Student: The target is the bacterial DNA sulfur modification protein DndE: MIVKQIRLSQKAKERLSRLKSRTGINNWNVLCRWALCYSLKQGTIPANIEFGEESNLEMSWYTFTGENSEIYDSLMIAWCKKMGLETDSKTLAKYFRLNLERGISYLAGTKFITNIDDLLQLVMEG

The starting binder is a nanobody: EVQLVESGGGVVQPGGSLRLSCAASGFSIKFLPMSWVRQAPGKGPEWVSSIDPNGDRTLYADSVKGRFTISRDNSKNTLYLQMNSLRPEDTALYYCARDGGDDDLDELLVSSQGTLVTVSS

With residues numbered sequentially along each chain, not by an antibody scheme, how does it sit?

Tutor: Every structure and outcome here is a computed prediction, with no binding measured. The binder's Pro33, Ser50, Asp52, Arg57 and Leu59 gather around the target's Phe112. In the binder's CDR1, Phe27, Phe31 and Leu32 lie along the target stretch from Tyr38 to Thr44. The binder's acidic CDR3 faces the target's Arg15, Arg18 and Lys111.

Student: What does G100L do in CDR3?

Tutor: It is predicted to be harmful, so the start remains the running best. The binder's Gly100 only grazes the target's Gly109, and the leucine mutant cannot be placed reliably. The loop may need glycine's small size or backbone freedom.

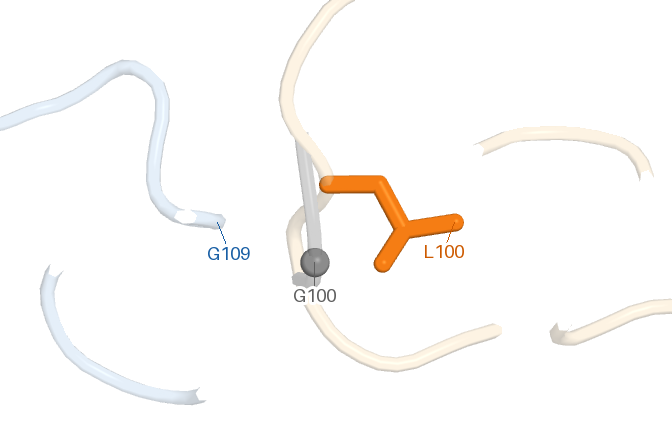
G100L beside the target's Gly109, with the old side chain in gray, the new in orange and target residues in blue. Dashes in these pictures mark polar contacts in a single prediction; the text goes by what most predictions agree on, which may be fewer bonds.

Student: And R57Y, in CDR2?

Tutor: The prediction is that it is very harmful. The binder's Arg57 rests against the target's Phe112, hydrogen-bonds to that residue's backbone and forms a salt bridge with the target's Asp118. With tyrosine, no dependable pose emerges, perhaps because a neutral ring cannot replace the charge pairing.

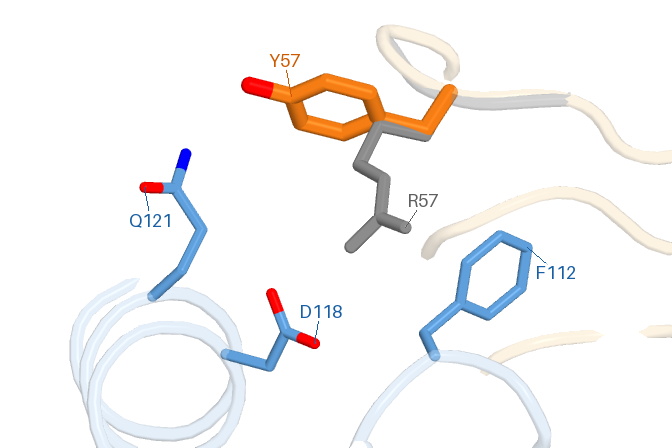
R57Y laid onto the earlier design's pose, with the target's Phe112, Asp118 and Gln121.

Student: How about S28R, in CDR1?

Tutor: That substitution is predicted to be strongly harmful. The binder's Ser28 has no lasting contact with the target, yet arginine leaves the docking uncertain. The contacts do not explain why.

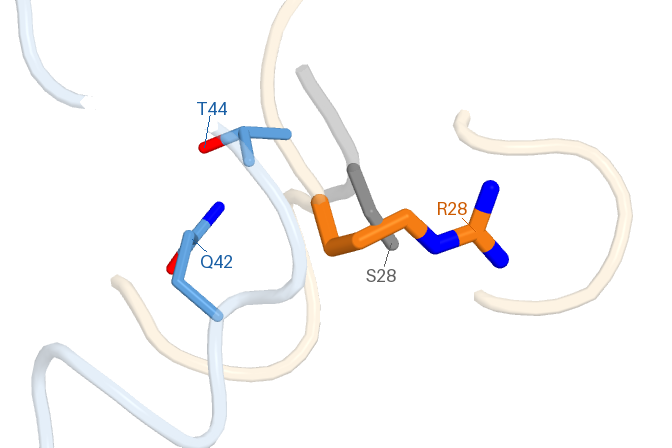
S28R with the target's Gln42 and Thr44.

Student: What happens with R57I?

Tutor: Isoleucine is predicted to be very harmful, and the mutant has no convincing placement. A short, branched hydrocarbon might touch the target's Phe112, but offers nothing polar to its backbone or to the target's Asp118.

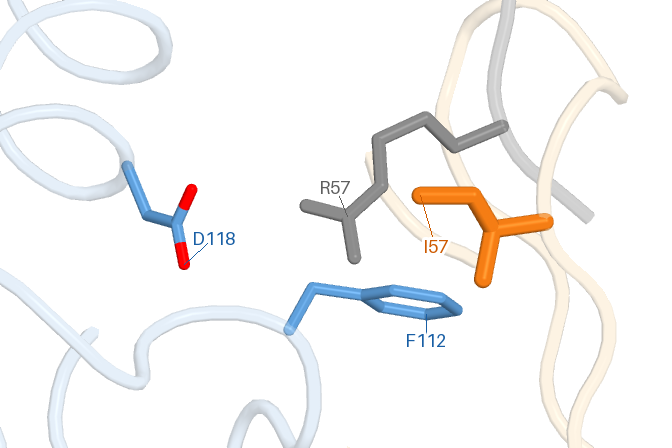
R57I with the target's Phe112 and Asp118.

Student: What about G101D, in CDR3?

Tutor: This mutant becomes the running best, as the substitution is predicted to be very helpful. The binder's Gly101 has no stable partner, whereas Asp101 forms a salt bridge with the target's Arg18 and settles against the target's Gly109, with a hydrogen bond between their backbones. The binder's Asp99 also gains a salt bridge to the target's Lys111. The added carboxylate probably anchors the loop on this basic patch.

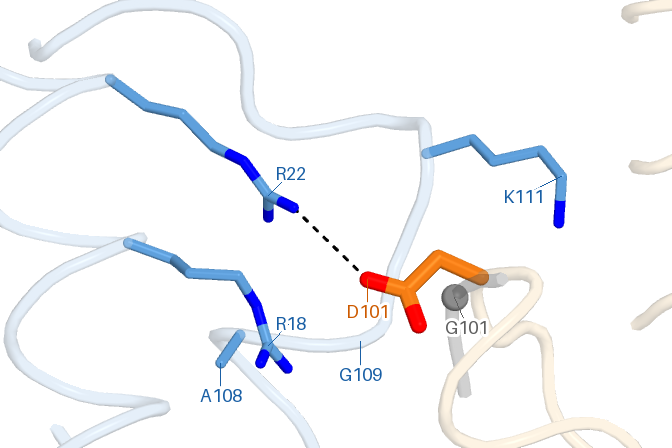
G101D with the target's Arg18, Arg22, Ala108, Gly109 and Lys111.

Student: With that carried forward, what does L32Q do in CDR1?

Tutor: It is predicted to be harmless but no real gain, so leucine stays. The binder's Leu32 leans on the target's Gln42 and Tyr106, while glutamine hydrogen-bonds to that same Gln42. The polar bond seems to roughly offset the lost packing.

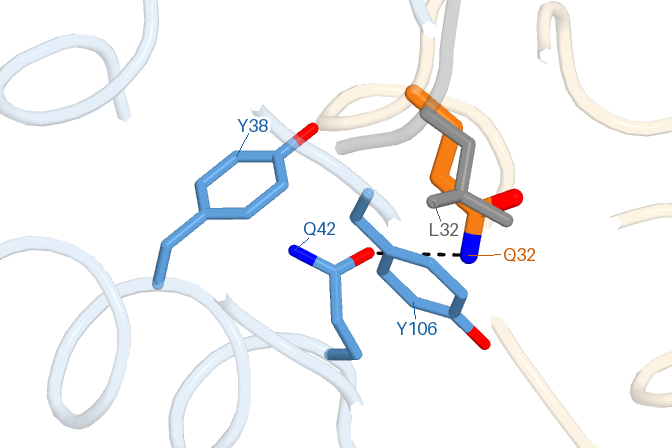
L32Q with the target's Tyr38, Gln42 and Tyr106.

Student: And I51D, at the start of CDR2?

Tutor: A very harmful effect is predicted. The binder's Ile51 only brushes the target's Phe112, yet the aspartate mutant lacks a trustworthy pose. This position usually faces the nanobody's core, where a charge could unsettle the loop.

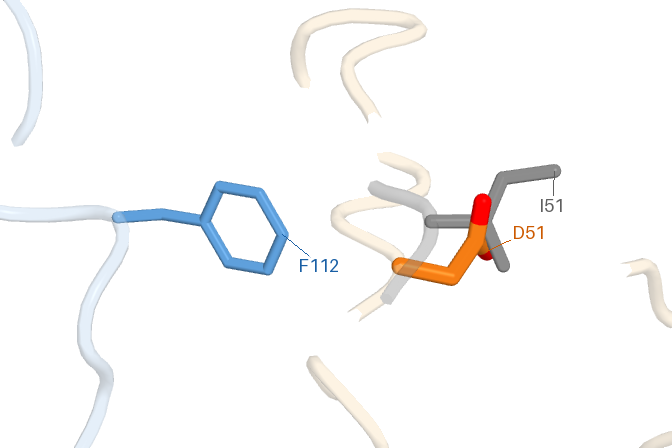
I51D with the target's Phe112.

Student: What does D99S do in CDR3?

Tutor: It is predicted to be very harmful. The binder's Asp99 nestles against the target's Thr110, Lys111 and Phe112, hydrogen-bonding to the threonine and the lysine's backbone and pairing with the lysine's charge. Serine merely touches the target's Gly109. New packing by the binder's Phe31 and Pro33 apparently cannot compensate.

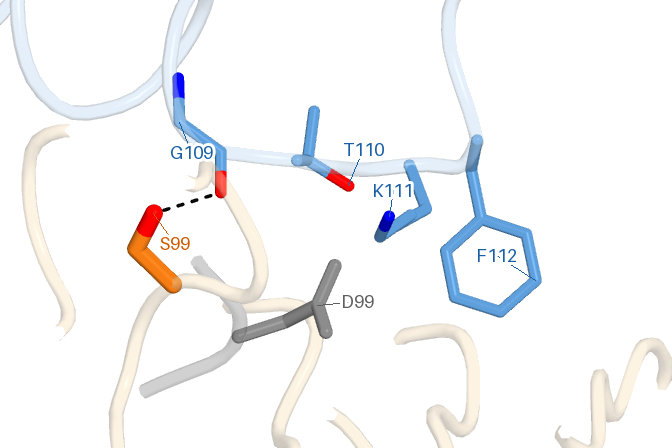
D99S with the target's Gly109, Thr110, Lys111 and Phe112.

Student: How does R57H fare?

Tutor: Histidine is predicted to be strongly harmful, and the complex becomes uncertain. Shorter than arginine and mostly neutral, it probably cannot span the target's Phe112 backbone and Asp118.

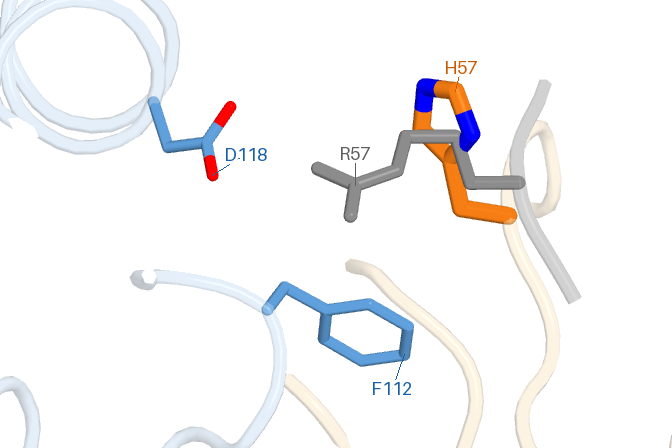
R57H with the target's Phe112 and Asp118.

Student: What of R98T, at the base of CDR3?

Tutor: It comes out as very harmful in the prediction. The binder's Arg98 lies against the target's Tyr106, and threonine gives no reliable arrangement. It may be too short to reach the ring, or may support the loop less well.

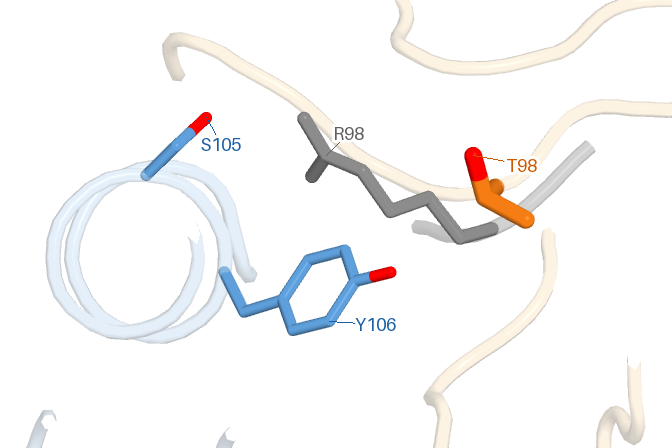
R98T with the target's Ser105 and Tyr106.

Student: And D106E, further along CDR3?

Tutor: It is predicted to be helpful and joins G101D in the running best. Neither aspartate nor glutamate here keeps a contact with the target. Elsewhere, the binder's Pro33 gains contact with the target's Leu122, while the binder's Asp99 loses touch with the target's Phe112. The benefit may be indirect, through how the loop settles.

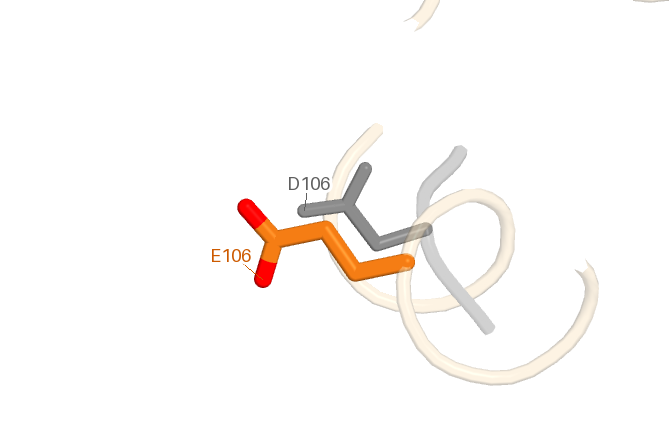
D106E, with no target residue near enough to draw.

Student: On that running best, what does D99E do?

Tutor: Though conservative, it is predicted to be very harmful. Glutamate keeps the hydrogen bonds to the target's Thr110 and to the backbone of its Lys111, but loses the salt bridge. The binder's Gly100 also loses its backbone hydrogen bond to that lysine, and the binder's Asp101 leaves the target's Gly109. The longer side chain seems to displace the loop, at a cost that new bonds from neighbouring binder residues to the target's Tyr106 and Arg15 do not repay.

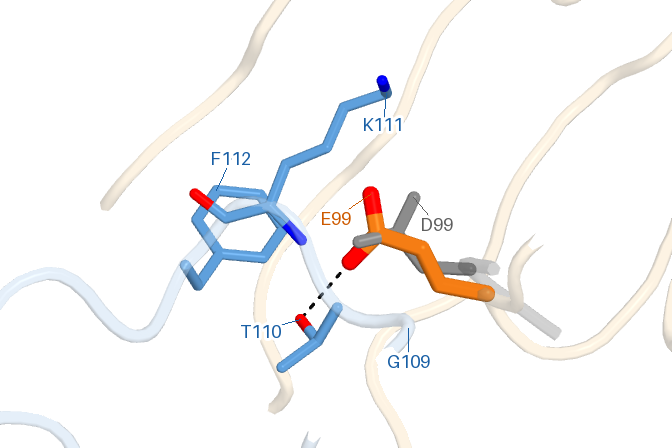
D99E with the target's Gly109, Thr110, Lys111 and Phe112.

Student: What about D52N, in CDR2?

Tutor: Predicted to be helpful, it is carried into the running best. Both side chains sit against the target's Phe112, so the contacts do not show why. A neutral amide may be easier to bury beside the ring than a carboxylate.

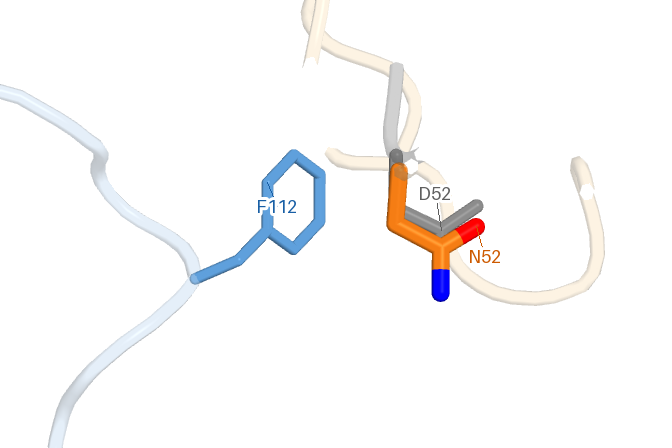
D52N with the target's Phe112.

Student: And I51W?

Tutor: Tryptophan is predicted to be severely harmful. Where isoleucine skims the target's Phe112, this mutant has no credible pose. Together with the aspartate result, that suggests a snug internal site accepting neither bulk nor charge.

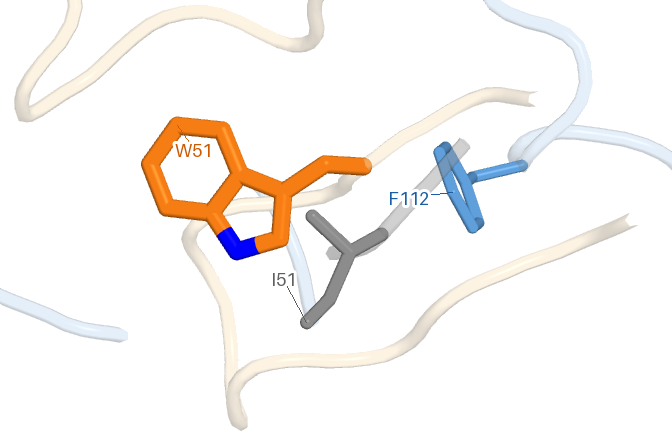
I51W with the target's Phe112.

Student: What does R57G do?

Tutor: The predicted effect is very harmful. Glycine hardly reaches the target's Phe112, and arginine's hydrogen bond and salt bridge are gone. The binder's Val2 and Phe31 newly touch the target's Thr44 and Glu125, respectively, but that appears to be too little.

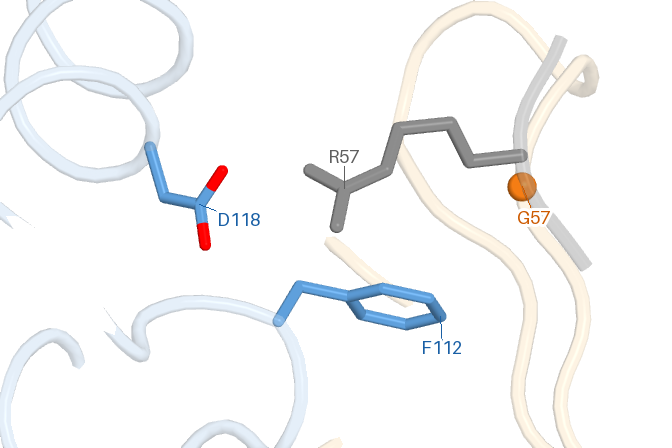
R57G with the target's Phe112 and Asp118.

Student: How about D99R?

Tutor: Reversing the charge is predicted to be strongly harmful. Arginine gives up aspartate's bonds to the target's Thr110 and Lys111 and lies against the target's Ser105, Tyr106 and Gly109. It hydrogen-bonds to the serine but comes near the target's Arg15, which probably repels it. The binder's Arg57 and Gly100 also lose their hydrogen bonds to the target.

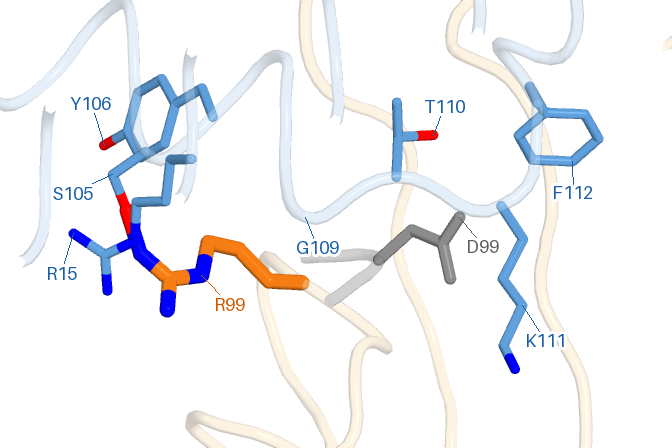
D99R with the target's Arg15, Ser105, Tyr106 and Gly109 through Phe112.

Student: Which design is best overall?

Tutor: The one with G101D, D106E and D52N, which together are predicted to be very helpful relative to the start and give a confidently modelled interface: EVQLVESGGGVVQPGGSLRLSCAASGFSIKFLPMSWVRQAPGKGPEWVSSINPNGDRTLYADSVKGRFTISRDNSKNTLYLQMNSLRPEDTALYYCARDGDDDDLEELLVSSQGTLVTVSS

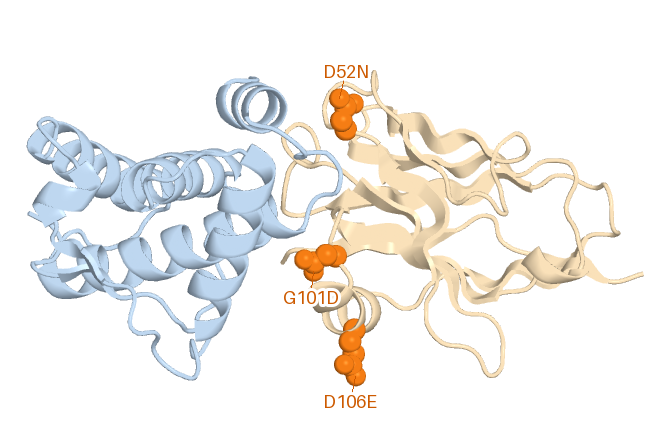
The final complex, with the target in pale blue, the binder in pale orange and side chains that differ from the start as orange spheres.

Student: So what does this target want from a binder?

Tutor: The predictions favor a close hold on the target loop from Thr110 to Phe112. On the binder, that means Arg57 linking the target's Phe112 and Asp118, neutral Asn52 beside the ring, and Asp99, whose length seems to matter as well as its charge. They also favor the binder's Asp101 facing the target's Arg18, the binder's Arg98 against the target's Tyr106, and the binder's Glu106 away from the interface. Binder position 32 accepts leucine or glutamine. The predictions disfavor replacing the binder's Arg57 or Asp99, as well as leucine at its position 100, threonine at 98, arginine at 28, and charge or bulk at 51.